# Editing a helical minibinder against a CheW-like domain

The starting design is a 77-residue helical minibinder that rests mainly through helices 2 and 4 against its target, a CheW-like domain-containing protein from a Lachnospiraceae bacterium.

Target: MEYLQFKVENQECGINIEDVIAIEETGRITTIPTAKSVFKGIKTIRNQVVPVYDLRKKLNIKGAASATSQLIVTYASSEKTEMIAFEVDKVEGIIHAGKEDLFELPNIIRNENTSYIKNICHTGGKLLLVIDTYGILTEEEREEAKNIALDGKGNASGN

Starting binder: MERILREARRVVREGGGFQPLTLWLLALEALVNREPEARRALDEFLREHFDPEYVDEIWREAERQAREIERRRRRRQ

In silico complex, binder last:
């Protein structure tokens, strides 16, 4: 299986490359003033208003995103109806991992905050968190993303 | 070694639901990369901040995983 390898701060991560629609430079986004939301704002990507998800907050990683951060565009759910963009610090490339490179998380570290982490991947001398692309968002977060996208379509006609 | 200890200090300071995962990953890294100085320093640090039973469980799970990684690597020869 092939994974898109990326970093958030010093944390190595991977998601299934087949779930990736696009990779873009974050650049400027239209911020949305929601102080308690995991969403930073919106960006128009491929003629669609796409919510930008603050993956740093989801992973409980402190600090500001890199000045050259990137967006990984996926669907918000396995239904593949709404797009979402995950802000990451750096996309590092594509890796190939077989079953022998993938390991289960032990029960001692499993909790509600790690439920979307499928495996640990050990390859090329690195340990990566393999993330379930569609498990990252809670149902509540999926609804928020839809509402942000709808509101953004009304406002994103800027010139 | 310096990176492992820096990250351990950070995650202990910050806490949160990812603390167990991060500590286990650092322990696993020290074992897989065969860094005995890093292992010893991390163990000393963890025992300063956590109950011995918890620290022992982290190492036990990391050692189990490191053995599995090594076993699978040998099968590929």
């Amino acid at each position: 299986m092939e994974y898109l390898q990326f970093k958030v701060e010093n944390q190595e991560c991977g998601i299934n490359i087949e779930d990736v629609i696009a990779i873009e430079e974050t650049g400027r986004i239209t911020t949305i003033p929601t102080a308690k939301s995991v969403f930073k704002g919106i960006k128009t990507i491929r003629n669609q208003v796409v919510p930008v998800y603050d993956l740093r907050k989801k992973l409980n990683i402190k600090g500001a995103a890199s000045a050259t951060s990137q967006l990984i565009v996926t669907y918000a759910s396995s239904e593949k109806t709404e797009m979402i963009a995950f802000e990451v610090d750096k996309v590092e490339g594509i890796i190939h991992a077989g079953k022998e490179d993938l390991f289960e998380l032990p029960n001692i570290i499993r909790n509600e905050n790690t439920s979307y982490i499928k495996n640990i991947c050990h390859t090329g001398g690195k340990l990566l968190l393999v993330i379930d692309t569609y498990g990252i968002l809670t149902e509540e977060e999926r609804e928020e993303a839809k509402n942000i996208a709808l509101d953004g379509k009304g406002n994103a006609s800027g010139n | 070694m310096e990176r492992i200890l820096r990250e351990a200090r950070r995650v202990v300071r910050e806490g949160g639901g990812f603390q167990p995962l991060t500590l286990w990953l650092l322990a696993l890294e020290a074992l897989v990369n065969r860094e005995p100085e890093a292992r010893r320093a991390l163990d000393e640090f963890l025992r300063e901040h956590f109950d011995p039973e918890y620290v022992d469980e982290i190492w036990r799970e990391a050692e189990r995983q490191a053995r599995e990684i090594e076993r699978r690597r040998r099968r590929r020869q």

Helix 2 lays F18, P20, L21, W24, L25 and L28 across a largely nonpolar target surface that includes L59, P106, I109, I120, L127 and L129. On helix 4, Q65, E68, I69 and R72 gather around target F103, while R76 forms a salt bridge with target E100. All structures and binding changes here are computed, with none confirmed by measurement.

Each step edits the current lead, meaning the best binder so far.

## Step 1: L25D, E29D, R64M

The L25D, E29D, R64M variant is predicted to have reduced affinity, so the starting design stays. Binder L25 originally sits against target I120 and L129, whereas binder E29 and R64 only graze the target. The variant has no reliable pose, so its contacts are unknown. Burying a charged aspartate among nonpolar side chains is a plausible cost, though the three edits are not separated.

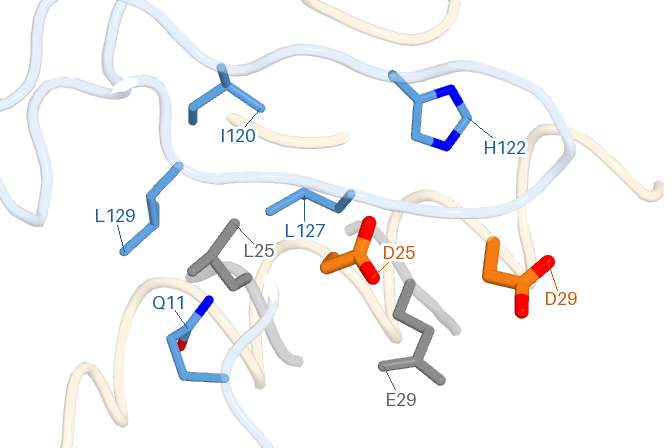
L25D and E29D near target I120, L127 and L129, with old side chains in gray, new ones in orange and target residues in blue. The close-ups each come from a single predicted structure, whose polar contacts are dashed; the text counts only contacts that most of the models share.

## Step 2: G15T, G16A, L25E

With G15T, G16A and L25E, the binder is expected to end up binding worse, and the edits are dropped. Again, no dependable pose emerges. Glutamate puts a charge where leucine meets target I120 and L129, echoing step 1. However, the two glycines, which brush target N60, may also allow a loop shape that other residues resist.

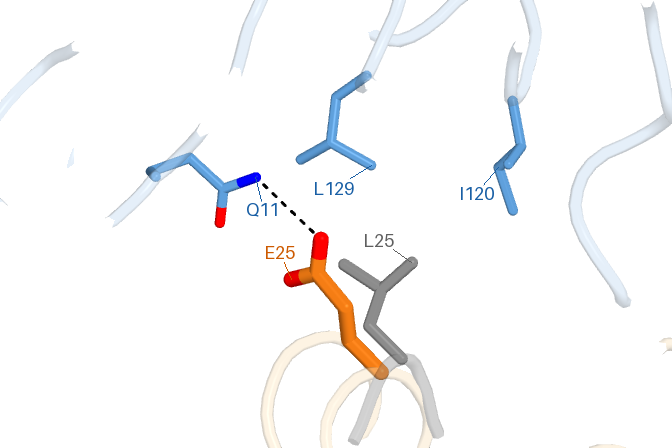
L25E beside target Q11, I120 and L129.

## Step 3: T22Y

The predicted outcome for T22Y, compared with the current lead, is a large gain, and the edit is carried forward. Threonine makes no consistent target contact, while tyrosine hydrogen-bonds to the backbone of target L59. Its longer reach probably lets the hydroxyl anchor the edge of the nonpolar patch. Binder E14 and F18 also gain contacts with target N60, and binder R72 trades a backbone hydrogen bond at target L102 for one at E100.

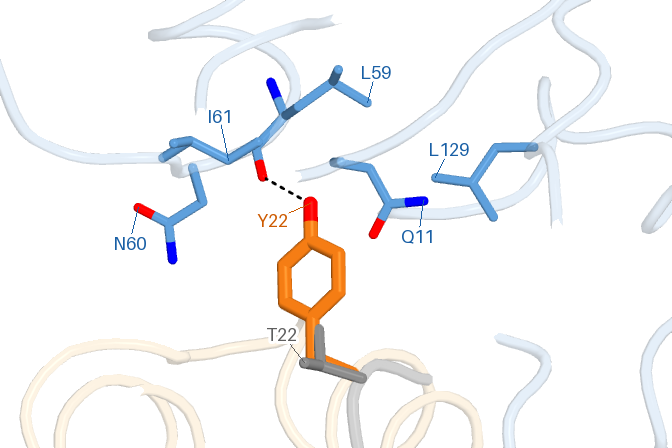
T22Y with target Q11, L59, N60, I61 and L129.

## Step 4: F18Y, Y22F, L25A

In summary, F18Y, Y22F and L25A are a large predicted setback, and none is kept. Binder Y18 adds hydrogen bonds to target Y116 and the backbone of K58 and N113. But binder F22 lacks the hydroxyl that bonds to target L59, and binder A25 no longer reaches target L129. Those losses may outweigh the new bonds, although no single edit can be blamed.

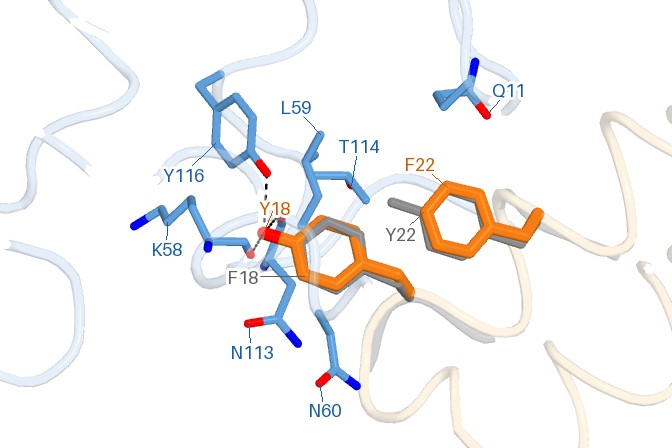
F18Y and Y22F among target K58, L59, N113 and Y116.

## Step 5: P20A

P20A is modelled as an affinity-neutral change, so the current lead keeps proline. Both side chains lean on target I109, and in the variant binder R72 regains its bond to the target L102 backbone. A small nonpolar residue appears sufficient here, with no special need for the proline ring.

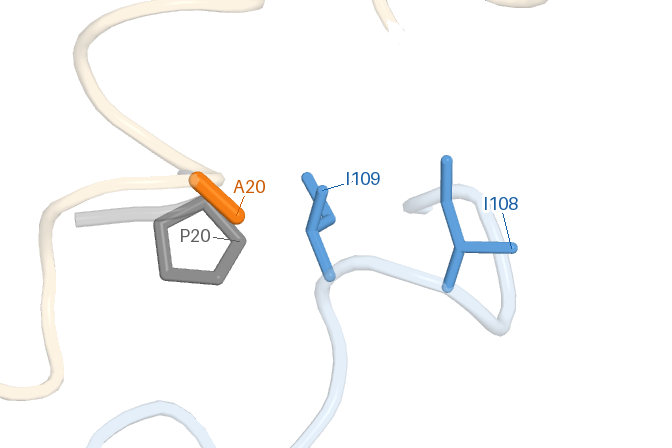
P20A next to target I108 and I109.

## Step 6: F18L

As for F18L, the binder is predicted to bind about as well as before, and the edit is set aside. Leucine retains the contacts with target L59, N60 and N113 but gives up T114. This suggests that nonpolar bulk serves here without an aromatic ring.

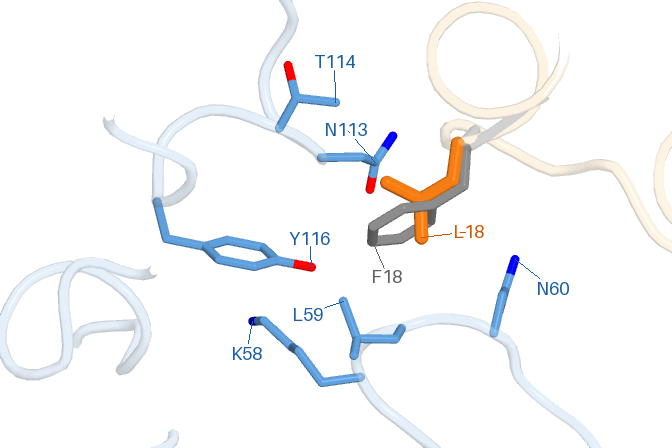
F18L with target L59, N60, N113 and T114.

## Step 7: L21K, L28Q, R72N

Against the current lead, the computed outcome for L21K, L28Q and R72N is a large loss, so they are discarded. Beforehand, binder L21 contacts target T114 and L129, binder L28 meets target L127, and binder R72 engages target E100 and F103. The variant cannot be placed with confidence. Making two interface leucines charged or polar probably spoils the hydrophobic face, and the shorter asparagine may add to the damage.

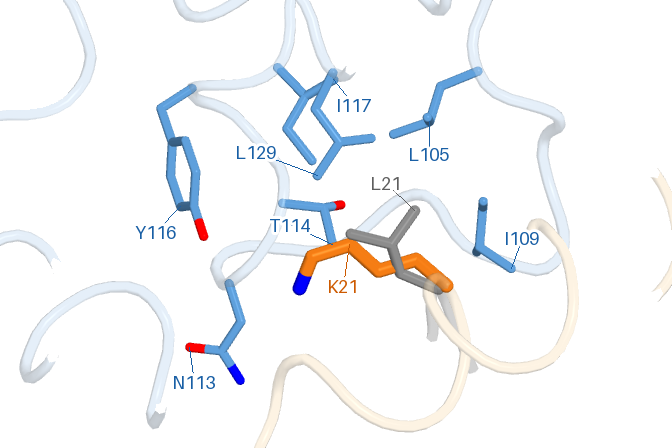
L21K amid target residues including I109, T114 and L129.

## Step 8: H49N

The prediction for H49N comes down to a neutral change, and the current lead stands. This position lies on helix 3, where neither histidine nor asparagine holds a lasting target contact, which fits the lack of effect.

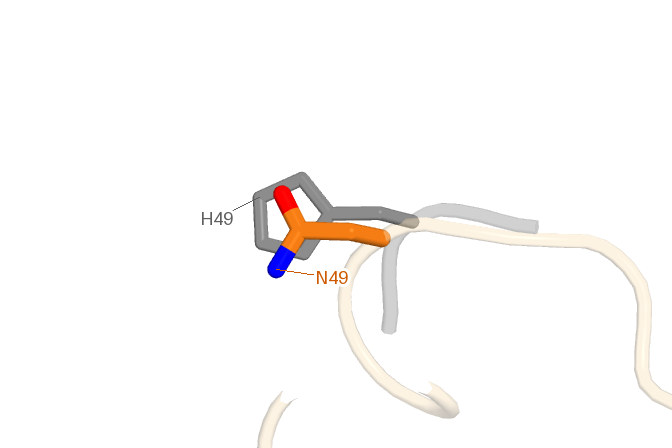
H49N, with no target residue close enough to be drawn.

## Step 9: W24V

W24V is predicted to reduce affinity sharply, so tryptophan stays. Its broad ring spans target P106, I109 and I120, while valine reaches only P106. Binder G17 and P20 also lose their contacts with target N111 and I109, and new ones, such as binder Q65 bonding to the target E104 backbone, do not compensate. Valine is still hydrophobic, so size and shape seem to matter here.

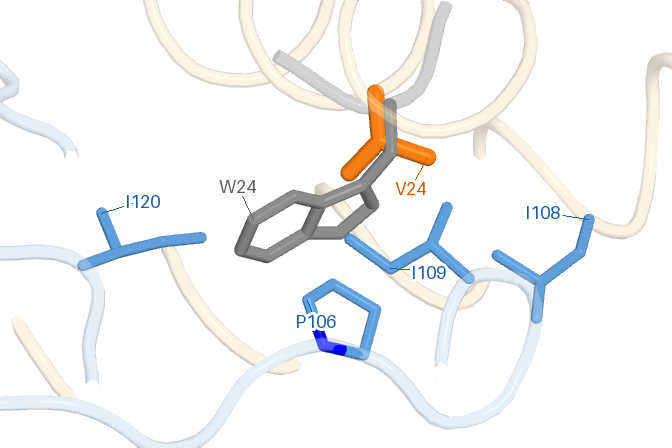
W24V facing target P106, I108, I109 and I120.

## Step 10: E7S, V32I, E68Q

With E7S, V32I and E68Q, modelled binding ends up about where it was, and the set is not adopted. Binder position 7 loses its hydrogen bond to target N10, position 68 lets go of target F103, and position 32 shifts from target H122 to L127. Binder L25 and R72 also slip away from target L129 and F103, respectively. The contacts do not explain why these losses cost so little.

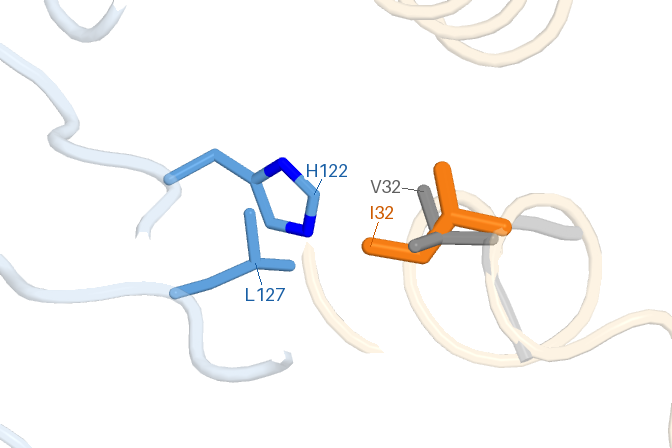
V32I near target H122 and L127.

## Step 11: N33G

Relative to the current lead, N33G is a predicted wash and is not kept. Asparagine only skims target G125, and glycine has no persistent contact, so there is apparently little at the interface to lose.

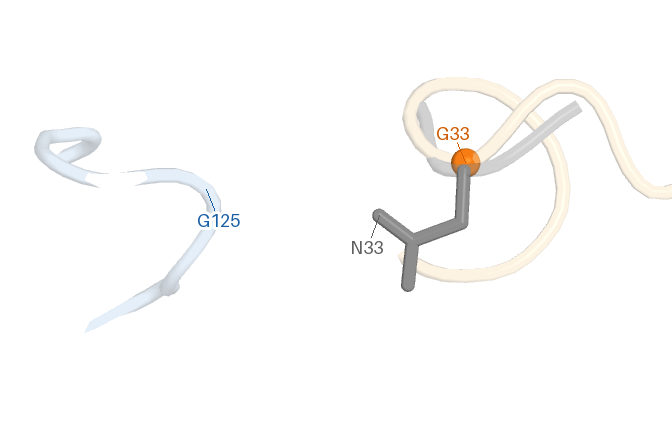
N33G beside target G125.

## Step 12: V32H

In short, V32H is computed to be neutral, and valine remains. Valine touches target H122, whereas histidine finds no stable partner. Elsewhere, binder Y54 picks up target I108, while binder L21 loses target T114 and binder R76 loses its salt bridge to target E100. Together with step 10, this suggests position 32 is tolerant.

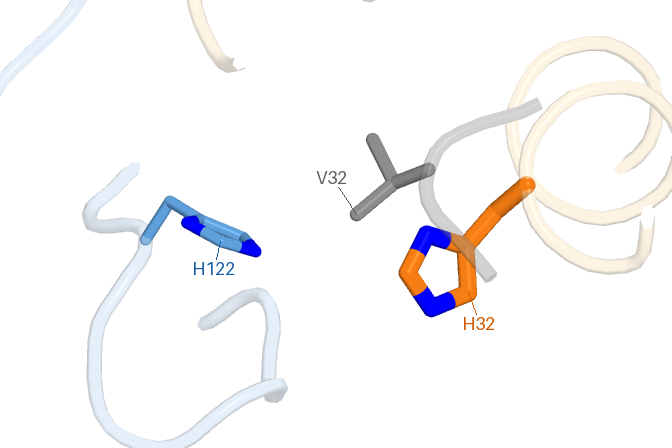
V32H beside target H122.

## Step 13: E68Q, R72I, R76L

The E68Q, R72I, R76L variant is expected to have lower affinity and is dropped. Binder Q68 still meets target F103. Binder I72 stays against target E100 and F103 but cannot make arginine's hydrogen bond to the E100 backbone, and R76L removes the salt bridges to target E100 and D101. Losing positive charge beside this acidic patch is the likely cause, though neither arginine is tested alone.

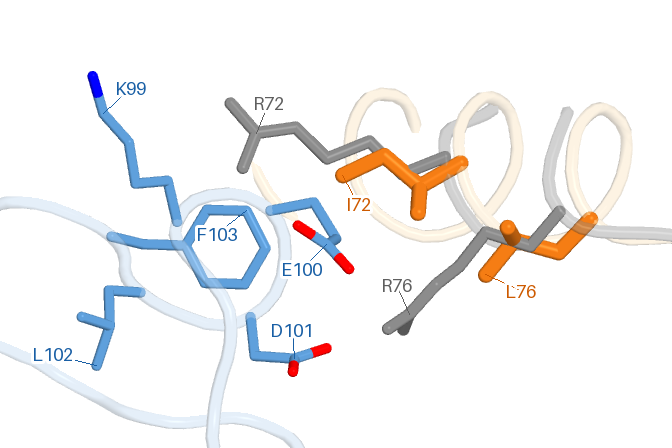
R72I and R76L with target E100, D101 and F103.

## Step 14: F18L, P20A, Q65V

As for F18L, P20A and Q65V, the binder is predicted to bind better, and all three enter the current lead. Binder L18 keeps target L59 and N113 while shedding N60 and T114. Binder A20 still meets target I109, and binder V65, like the glutamine it replaces, lies against target F103. Binder Y54 gains target I108, and binder R72 bonds to the target L102 backbone.

Valine may suit the aromatic ring better than a polar amide does. Since F18L and P20A are each neutral alone, Q65V is a tempting explanation, but the gain could also depend on the combination.

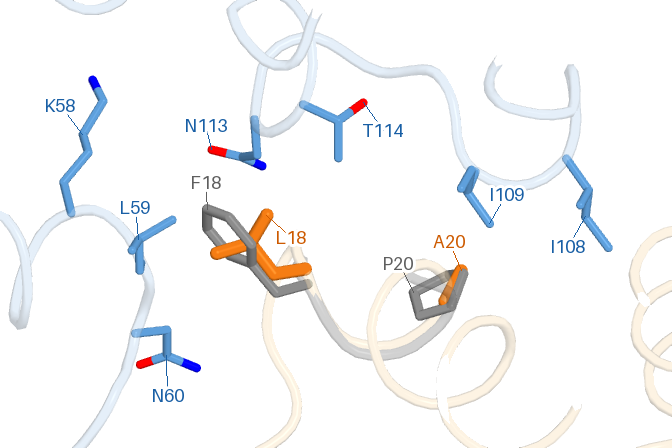
F18L and P20A near target L59, I109 and N113.

## Step 15: E68Q

The computed outcome for E68Q, set against the current lead, is a wash, so glutamate stays. Either residue contacts target F103, suggesting that the charge is unimportant. Binder R72 loses its bonds to the backbone of target K99 and L102, and binder R76 fits less closely against target E100, without evident cost.

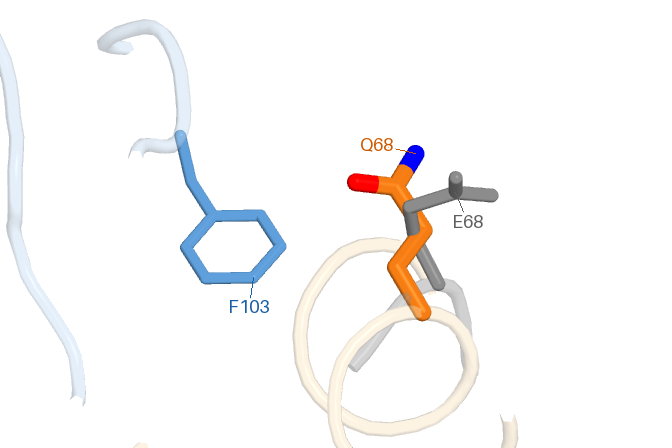
E68Q next to target F103.

## Step 16: L5M, F45L, R73A

Taken together, L5M, F45L and R73A amount to a neutral change in predicted binding and are left out. They sit on helices 1, 3 and 4, and none steadily engages the target before or after. Unlike its neighbor R72, binder R73 appears to be a bystander.

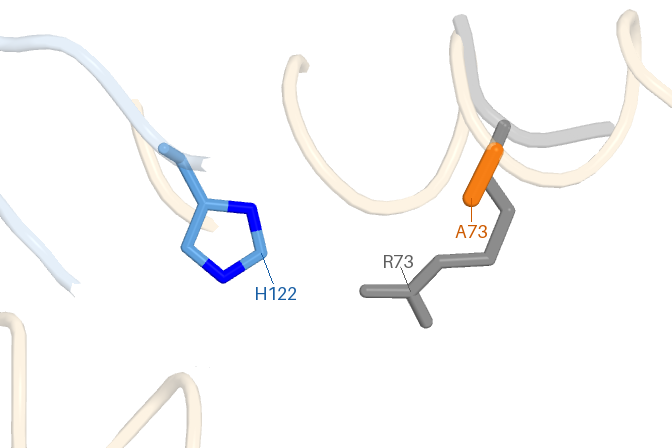
R73A with target H122.

## The final design

The best design overall comes from step 14. It carries F18L, P20A, T22Y and Q65V, has a confidently modelled interface, and is predicted to bind far better than the start.

Final binder: MERILREARRVVREGGGLQALYLWLLALEALVNREPEARRALDEFLREHFDPEYVDEIWREAERVAREIERRRRRRQ

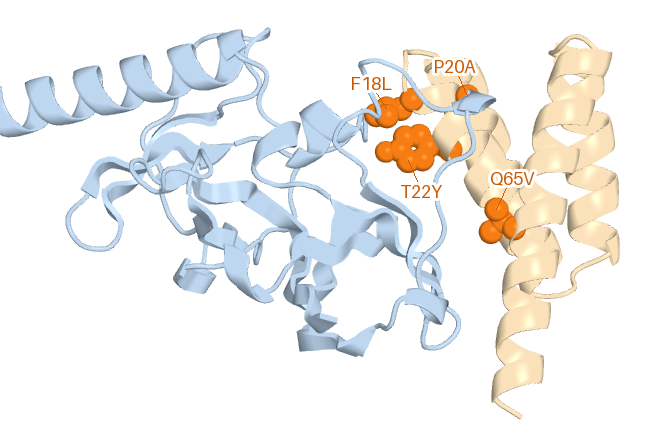
The final complex, with the target in pale blue, the binder in pale orange and side chains that differ from the start as orange spheres.

## What this target wants

The predictions favor a hydrophobic face on binder helix 2, with a large aromatic at 24 spanning target P106, I109 and I120, and a tyrosine at 22 that reaches the target L59 backbone. Single edits support both. Leucines at binder 21, 25 and 28 also look important, although that evidence comes from combined edits.

On helix 4, they favor arginines at 72 and 76 facing the acidic patch at target E100 and D101. Valine at binder 65 suits target F103, at least alongside leucine at binder 18 and alanine at 20. Binder positions 32, 33, 49 and 68 tolerate the single edits tried.

The changes to avoid, going by these predictions, are charged or polar replacements for binder L21, L25 and L28, shrinking W24, giving up the reach or hydroxyl of Y22, and replacing both interface arginines with nonpolar residues.